User: The target is a LAGLIDADG homing endonuclease from Bdelloidea.

Target sequence: MGSSATFLRAYIENQNGTFYSRVDHDSITQRYTIPYVIGNTKEEHSRWLRAALIRAVYYCTSVLDFNRERIYLEVSCLANGYTIEFVEKRIEQFFTHFAVLSLRSDLDQQIYKKLRRRLFNFASEQKRMIEKYQELEKKKK

Starting minibinder sequence: LSRKEKIKEARKEFLRARREAYKIIGEAAREAKKKSPEAAEEVIENGTDILMGMSFEYQQRVAYLQ

A model of the two together, with the target as the first chain:
């Protein structure tokens, strides 16, 4: 059994040379919450949900854990007064952005890996950060 | 805590988390390399995703505090 840690809402683990990670829920004290916002509440919560889904894609190596996190986020919105229509539209918008809408119910690990790579490759700032981290990898050698 | 102090604390937490992540990614990559170059590449890809995600989370926390 390899090392594991929890930080910044991430659980990570070395499983004998397989890197596993997911969003951490065991260390939080209040579950199913959404952030408090002042003004433009619907817009700010929509922005937060999108960011939380992006985090779930970054953190989850397995599609099972991604789906668990997606459902957790959906329930969090519902529990805090949003309608199912609000939630479903935002989820559809997220998957449409990555051209995978029909895959929500059929999402498997191979297609999920492609989703993670599309997110990783679309931001210019992400490219700069990747180059920085790759230089650190070379220094370890 | 003041806004300035909360941002400073968030930065300390981020730097600590990044250091711990590098350790675990490196451990997994070294073990994966014994199996195949492809296994090591997958560890690095997944580890890079975590590092990018941690930076994203840190940025969100700082933005919320401002």
């Amino acid at each position: 059994m390899g090392s594991s840690a929890t930080f910044l809402r991430a659980y990570i683990e070395n499983q004998n040379g397989t890197f596993y990670s997911r969003v951490d829920h065991d260390s939080i004290t209040q579950r199913y919450t959404i952030p408090y916002v002042i003004g433009n509440t619907k817009e700010e919560h929509s922005r937060w949900l999108r960011a939380a889904l992006i985090r779930a894609v970054y953190y989850c190596t397995s599609v099972l854990d991604f789906n668990r996190e997606r459902i957790y986020l959906e329930v969090s919105c519902l529990a805090n007064g949003y309608t199912i229509e609000f939630v479903e539209k935002r989820i559809e918008q997220f998957f449409t952005h990555f051209a995978v809408l029909s895959l929500r119910s059929d999402l498997d690990q191979q297609i999920y890996k492609k989703l993670r790579r599309r997110l990783f490759n679309f931001a210019s700032e992400q490219k700069r950060m990747i180059e920085k981290y790759q230089e650190l990898e070379k220094k370890k050698k | 805590l003041s806004r300035k102090e909360k941002i400073k604390e968030a930065r300390k937490e981020f730097l600590r988390a990044r250091r711990e992540a590098y350790k675990i990614i490196g451990e997994a990559a070294r073990e994966a390399k014994k199996k195949s170059p492809e296994a090591a590449e997958e560890v690095i890809e997944n580890g890079t995703d975590i590092l990018m995600g941690m930076s994203f989370e840190y940025q969100q926390r700082v933005a919320y505090l401002q």

All structures and binding effects here are computed estimates, which only experiments could confirm.

How would you tag the binder's p.Glu27Gln plus p.Glu45Ala variant: predicted better, worse or a tie?

Reply: Worse, by a wide predicted margin. Glu27, in the binder's first helix, hydrogen-bonds to the target's Asn14 and to both the backbone and side chain of Ser3. Gln27 keeps only the Ser3 side-chain bond. Position 45, in the second helix, grazes target Arg117 either way. New contacts with target Tyr133 and Gln134 evidently don't compensate. The thinner hydrogen bonding may be responsible, though neither replacement is tested alone. The starting design remains the parent sequence.

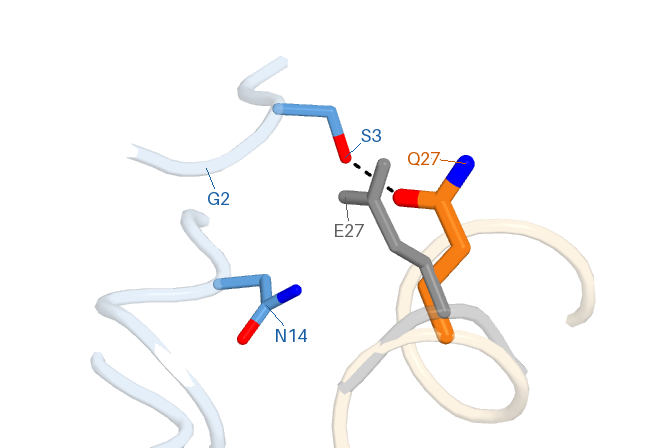
Replacement p.Glu27Gln near Ser3 and Asn14, with the old side chain gray, the new one orange and target residues blue. Here and below, any dashes link polar atoms that lie close in one sampled model; the discussion ignores those that don't recur across predictions.

User: Is predicted binding stronger or weaker with p.Glu20Arg and p.Glu45Asn?

Reply: Much weaker in the prediction. Glu20, in the first helix, rests against target Phe7, while Glu45 lies near target Arg117. The variant can't be placed reliably, so its contacts are unknown. Both replacements remove negative charge, which may suit this arginine-bearing surface poorly.

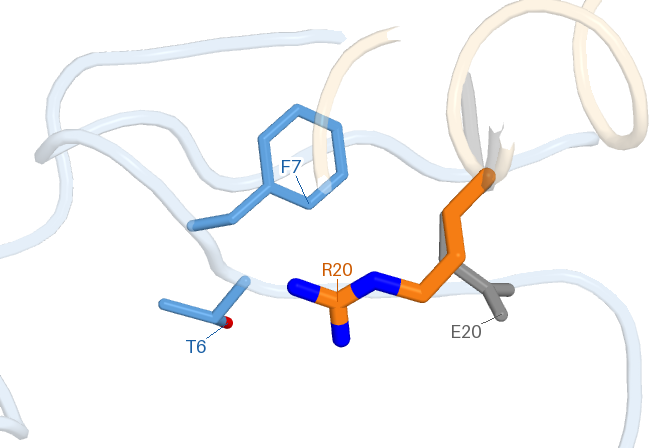
Replacement p.Glu20Arg beside target Thr6 and Phe7.

User: Do p.Gly53Val and p.Gln60Ile compromise recognition of the target?

Reply: Yes, predicted recognition is severely compromised. In the second helix, Gly53 lightly touches target Tyr58 and Tyr59, and Gln60 brushes target Ala51. No dependable binding arrangement emerges for the variant. Valine might crowd the tyrosines where glycine leaves room, but its effect can't be separated from the isoleucine's.

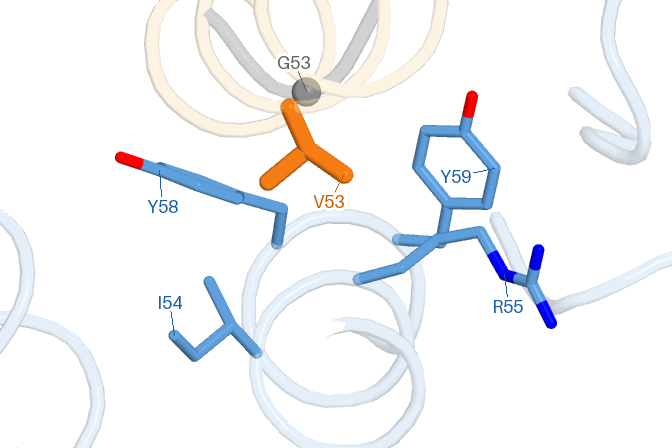
Replacement p.Gly53Val overlaid on the parent complex, near target Tyr58 and Tyr59.

User: How is binding affected by p.Leu51Phe with p.Arg61Phe?

Reply: Very negatively, the predictions say. Both sit in the second helix. Position 51 has no lasting target contact before or after, and Phe61 loses arginine's faint touch on target Leu8 and Arg9. Neither ring finds a partner, but these small contact changes don't explain so large a drop.

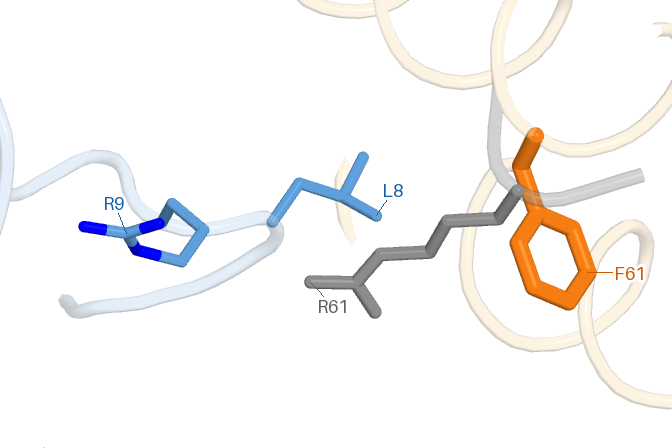
Replacement p.Arg61Phe near target Leu8 and Arg9.

User: Does the p.Ile50Leu plus p.Met54Tyr variant bind more tightly than the parent sequence?

Reply: Yes, it is predicted to bind more tightly. In the second helix, Leu50 keeps isoleucine's contacts with target Ile12, Phe19 and Tyr59 but gives up Ser21. Tyr54 keeps methionine's contacts with target Phe7 and Leu8, reaches Ala10 and Tyr59, and hydrogen-bonds to the Phe7 backbone. A ring with a hydroxyl plausibly suits a nonpolar patch bordered by exposed backbone, although the gain belongs to the pair. This design becomes the parent sequence.

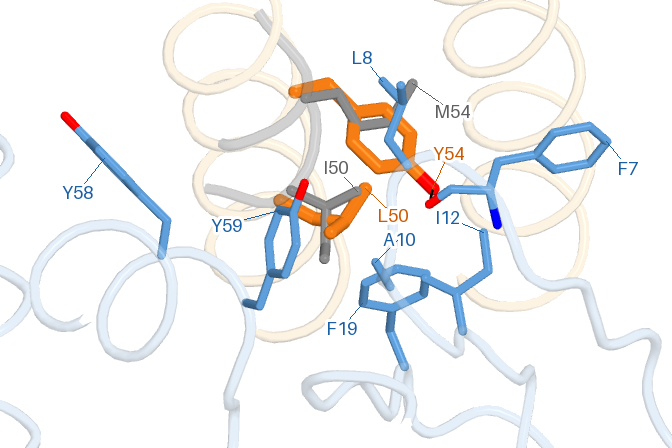
Replacements p.Ile50Leu and p.Met54Tyr among target Phe7, Leu8, Ile12, Phe19 and Tyr59.

User: Better, worse or a tie for p.Glu20Gln with p.Tyr54Lys?

Reply: Far worse, as modelled. Binder Glu20 and Tyr54 both lean on target Phe7, and the variant has no trustworthy placement. Lysine would trade the tyrosine's broad ring for a charge among nonpolar residues. That is a plausible cause, though losing the acid at position 20 may also matter.

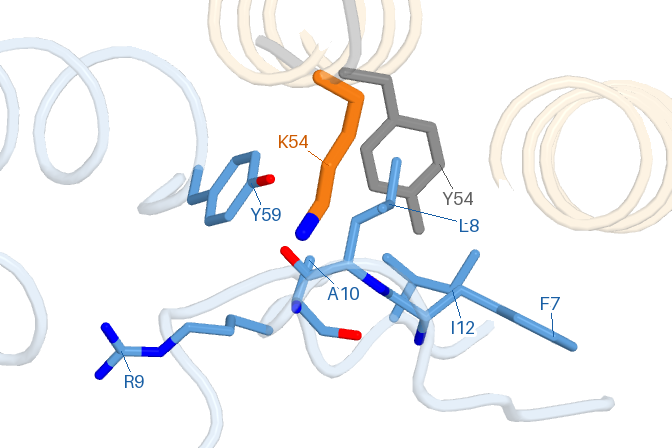
Replacement p.Tyr54Lys overlaid on the parent complex, near target Phe7, Leu8 and Tyr59.

User: Which word fits p.Leu50Met, stronger or weaker?

Reply: Weaker, with a large predicted loss. Binder Leu50 nestles against target Ile12, Phe19 and Tyr59, whereas methionine leaves the docking uncertain. Since both leucine and isoleucine support a defined interface, this site may need a compact, branched shape as well as hydrophobicity.

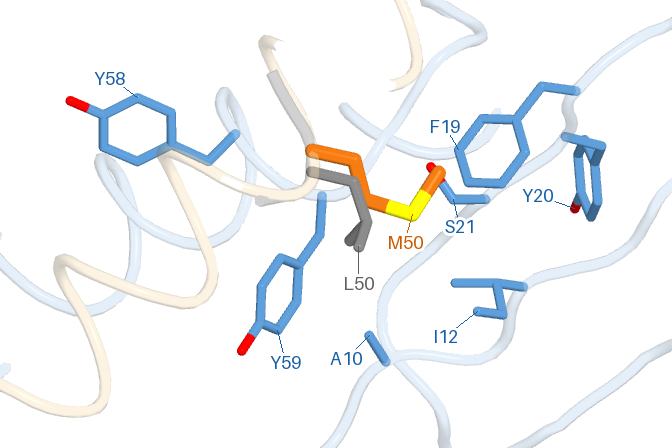
Replacement p.Leu50Met overlaid on the parent complex, near target Ile12, Phe19 and Tyr59.

User: Does recognition suffer with p.Glu13Val and p.Glu57Leu?

Reply: Yes, it is expected to suffer badly. Glu13 in the first helix and Glu57 in the second both lie against target Leu8, and Glu57 forms a salt bridge with target Arg55. The replacements only skim Leu8, the bridge disappears, and binder Arg16 loses target Phe7. The glutamates seem to offer reach and charge that these nonpolar side chains lack.

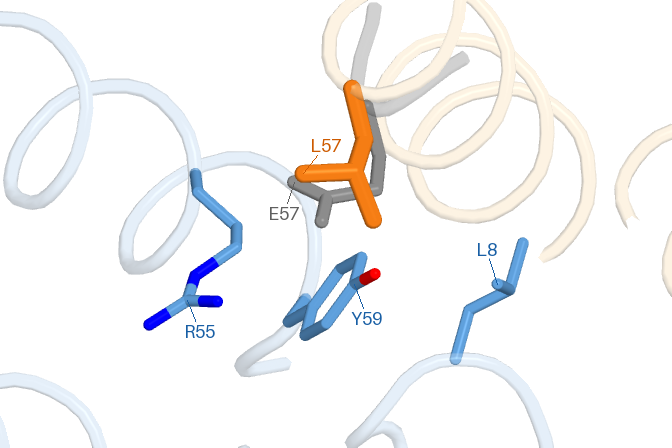
Replacement p.Glu57Leu near target Leu8, Arg55 and Tyr59.

User: What do p.Ile24Leu and p.Glu27Arg do to binding?

Reply: They are predicted to reduce it. Ile24, in the first helix, spans target strand residues Ser3 to Ala5, Ile12 to Asn14, and Phe19. Leucine lets go of Ser3 and Ala5. Binder Arg27 still hydrogen-bonds to target Ser3, but loses its backbone and Asn14. Either loss could loosen the fit.

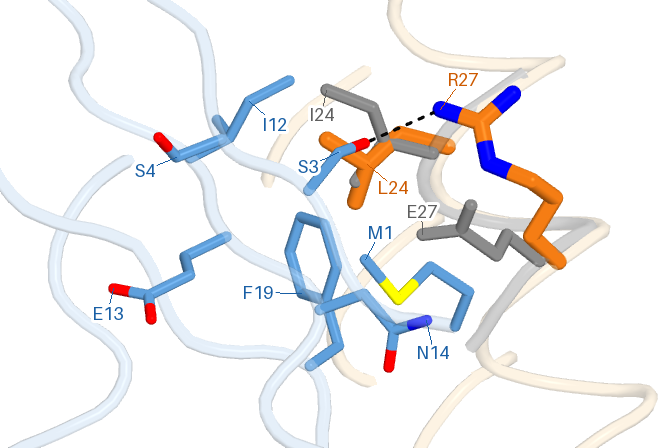
Replacements p.Ile24Leu and p.Glu27Arg near target Ser3, Ile12, Asn14 and Phe19.

User: Does p.Glu45Trp bind more tightly than the parent sequence?

Reply: No, far less tightly by prediction. In the current parent, Glu45 forms a salt bridge with target Arg117. With tryptophan the binder docks differently, and the ring meets target His25, Arg68 and Tyr72. Losing the charge or adding bulk may disfavor the original arrangement.

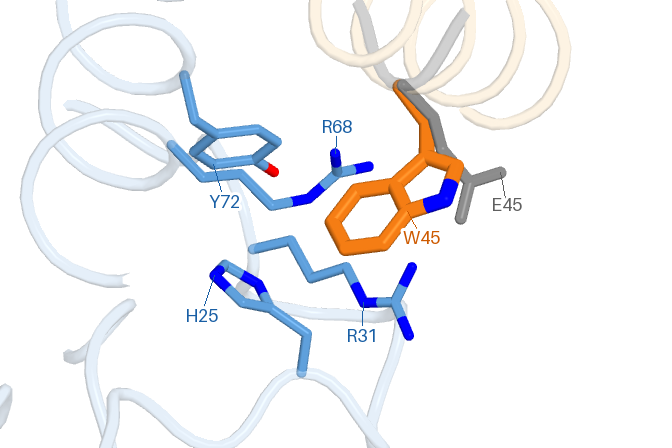
Replacement p.Glu45Trp with the binder models superimposed, near target His25, Arg68 and Tyr72.

User: Which tag does p.Asp49Ile get: better, worse or tie?

Reply: Better, in the predictions. Asp49, in the second helix, forms salt bridges with target Arg116 and Arg117. Isoleucine gives those up, stays against Arg116 and adds target Tyr58 and Phe120. Covering these rings is apparently worth more than the charge pairs, perhaps because burying aspartate costs it its surrounding water. This design is the new parent sequence.

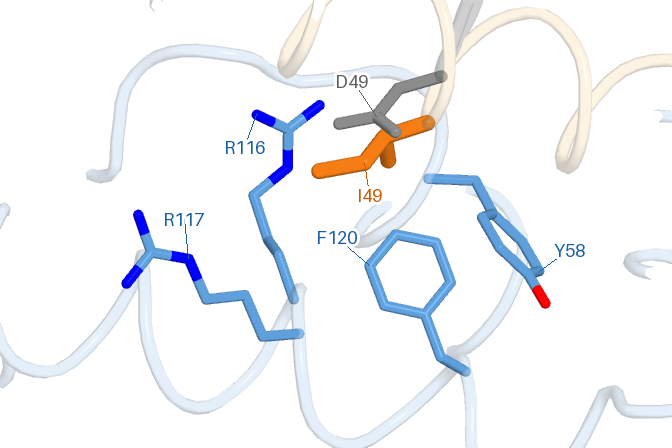
Replacement p.Asp49Ile among target Tyr58, Arg116, Arg117 and Phe120.

User: Is binding stronger or weaker with p.Met52Ile?

Reply: Neither; it is predicted to be about equal. At this second-helix position, both side chains lie against target Tyr58 and Phe120, so one nonpolar group seems to stand in for the other. Binder Arg61 also picks up target Leu8, without evident benefit. The parent keeps Met52.

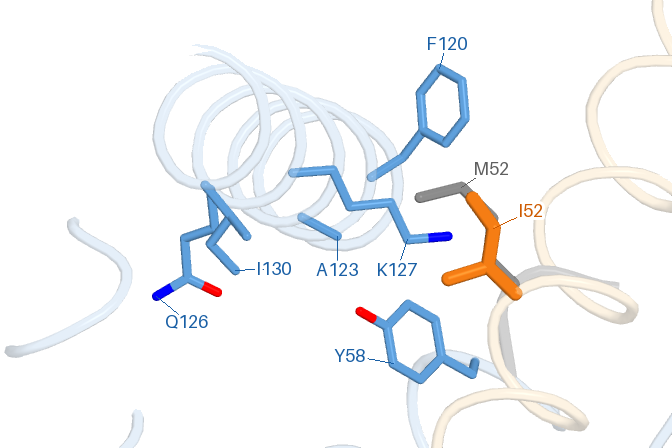
Replacement p.Met52Ile beside target Tyr58 and Phe120.

User: Does p.Ala21Lys compromise recognition?

Reply: Yes, predicted recognition falls sharply. Ala21, in the first helix, only just reaches target Ile12. With lysine, the binder shifts to another arrangement and the new side chain has no consistent partner. A long, charged residue may not fit the space alanine occupies.

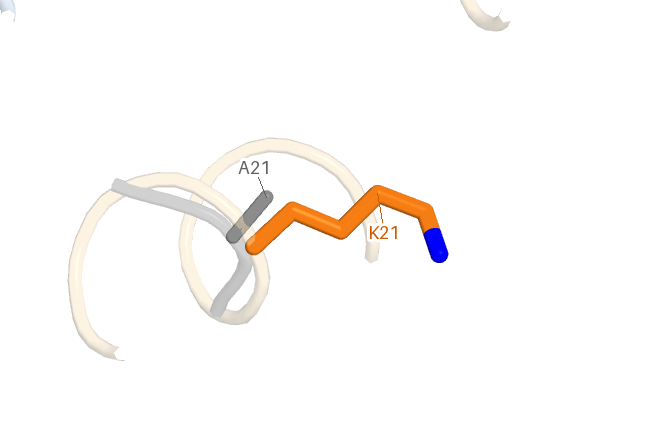
Replacement p.Ala21Lys with the binder models superimposed and no target residue close enough to draw.

User: How is binding affected by p.Ala21Glu?

Reply: Negatively, and the computed loss is large. The binder again docks differently, and Glu21 finds no stable contact in place of alanine's light touch on target Ile12. With opposite charges faring alike, the likely problem is bulk or burying a charge of either sign.

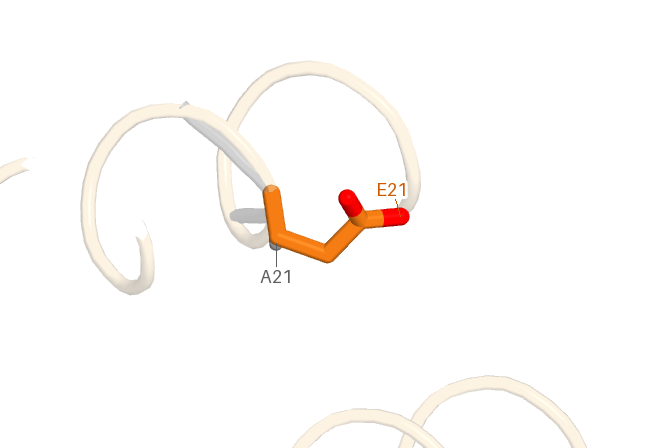
Replacement p.Ala21Glu with the binder models superimposed and no target residue close enough to draw.

User: Does p.Ile49Val bind more tightly than the parent sequence?

Reply: No, it is expected to bind about as tightly. Valine keeps isoleucine's contacts with target Tyr58, Arg116 and Phe120, while binder Met52 gains target Ala123. A branched nonpolar side chain of either size appears sufficient. Ile49 stays.

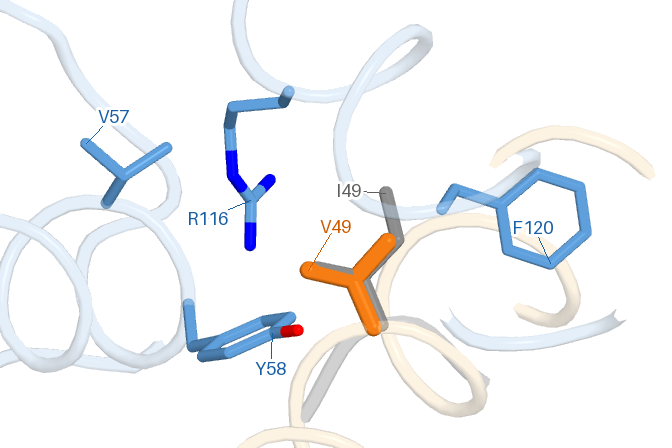
Replacement p.Ile49Val near target Tyr58, Arg116 and Phe120.

User: Would you tag p.Arg18Ile better, worse or a tie?

Reply: A predicted tie. Arg18, in the first helix, has no regular target partner, while isoleucine touches target Tyr133. That contact lies outside the main interface and seems to add little, so the replacement isn't kept.

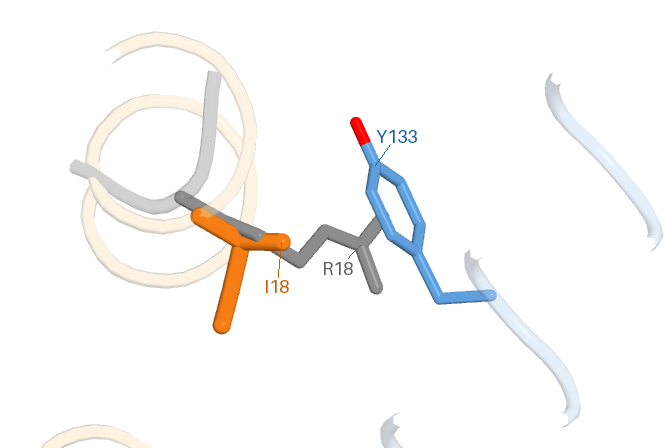
Replacement p.Arg18Ile beside target Tyr133.

User: Stronger or weaker with p.Glu42Val?

Reply: Neither; the modelled binding is much the same. Glu42, in the second helix, forms a salt bridge with target Lys113, which valine abandons. Elsewhere, binder Met52 reaches target Ala123, and binder Tyr64 hydrogen-bonds to the target's Tyr36 backbone. The bridge may be worth little, or these gains may offset it. The parent sequence is unchanged.

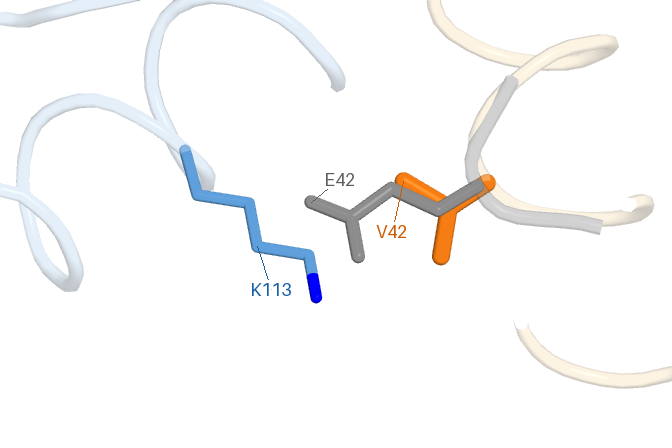
Replacement p.Glu42Val near target Lys113.

User: Do p.Met52Phe and p.Ser55Glu compromise recognition?

Reply: No, predicted recognition improves. Phe52 keeps methionine's contacts with target Tyr58 and Phe120 and extends to Ala123, Ser124 and Lys127. A turn along the second helix, Ser55 has no firm partner, whereas Glu55 forms a salt bridge with target Lys127. The bond from binder Tyr64 to the target's Tyr36 backbone also appears. Wider coverage and the charge pair could both help, and neither is isolated. Both replacements enter the parent sequence.

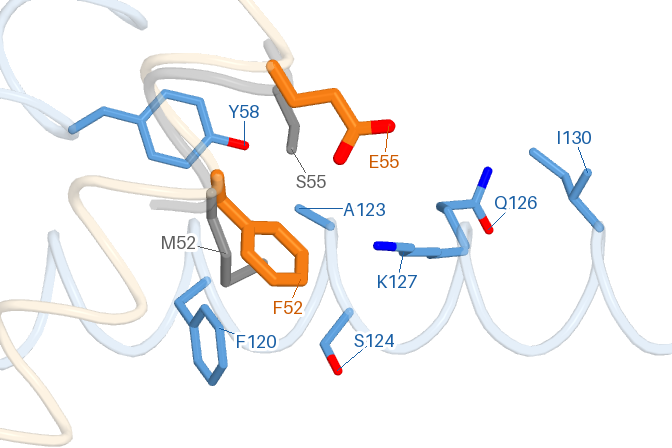
Replacements p.Met52Phe and p.Ser55Glu near target Tyr58, Phe120, Ala123 and Lys127.

User: How does p.Arg30Lys affect binding?

Reply: It doesn't, really, according to the predictions. Neither side chain at this first-helix position holds on to the target, and the positive charge is preserved. The parent keeps Arg30.

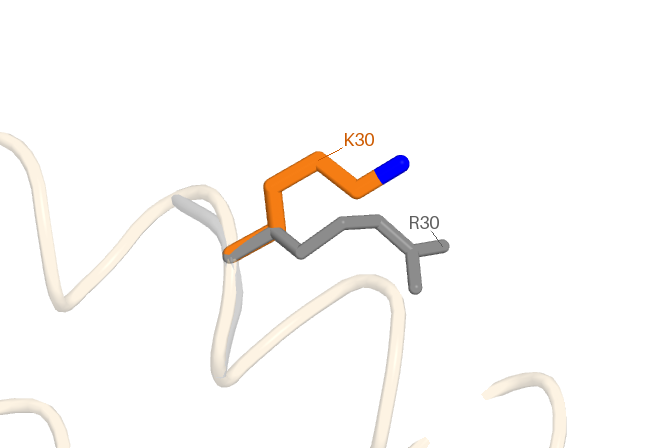
Replacement p.Arg30Lys, with no target residue close enough to draw.

User: Which design is best overall, and what does this target want from a binder?

Reply: The best carries p.Asp49Ile, p.Ile50Leu, p.Met52Phe, p.Met54Tyr and p.Ser55Glu, all in the second helix. Its predicted binding is far better than the starting design's, with a confidently modelled interface.

Final sequence: LSRKEKIKEARKEFLRARREAYKIIGEAAREAKKKSPEAAEEVIENGTILLFGYEFEYQQRVAYLQ

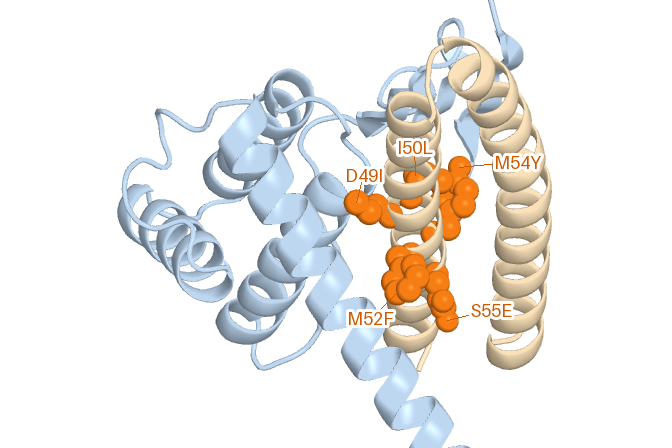
The final complex, with the target pale blue, the binder pale orange and side chains that differ from the start as orange spheres.

The predictions favor a nonpolar center on the binder's second helix: isoleucine or valine at 49 against target Tyr58 and Phe120, and a branched residue such as leucine at 50 against Ile12, Phe19 and Tyr59. They also favor Tyr54 by target Phe7 and Phe52 by target Phe120, each introduced alongside another replacement. Binder Phe56 covers the target helix around Ile54, and Ile24 spans the target strands.

Around that center, the favored design uses glutamates: binder Glu27 for target Ser3 and Asn14, Glu45 for Arg117, Glu55 for Lys127 and Glu57 for Arg55. Evidence for these comes mostly from paired replacements, and salt bridges aren't always needed, as binder positions 42 and 49 show.

The predictions argue against long, charged residues at binder position 21, methionine at 50 and tryptophan at 45. Less certainly, they disfavor enlarging Gly53, putting lysine at 54, removing the acid at 20, or adding aromatic rings that have no target surface to meet.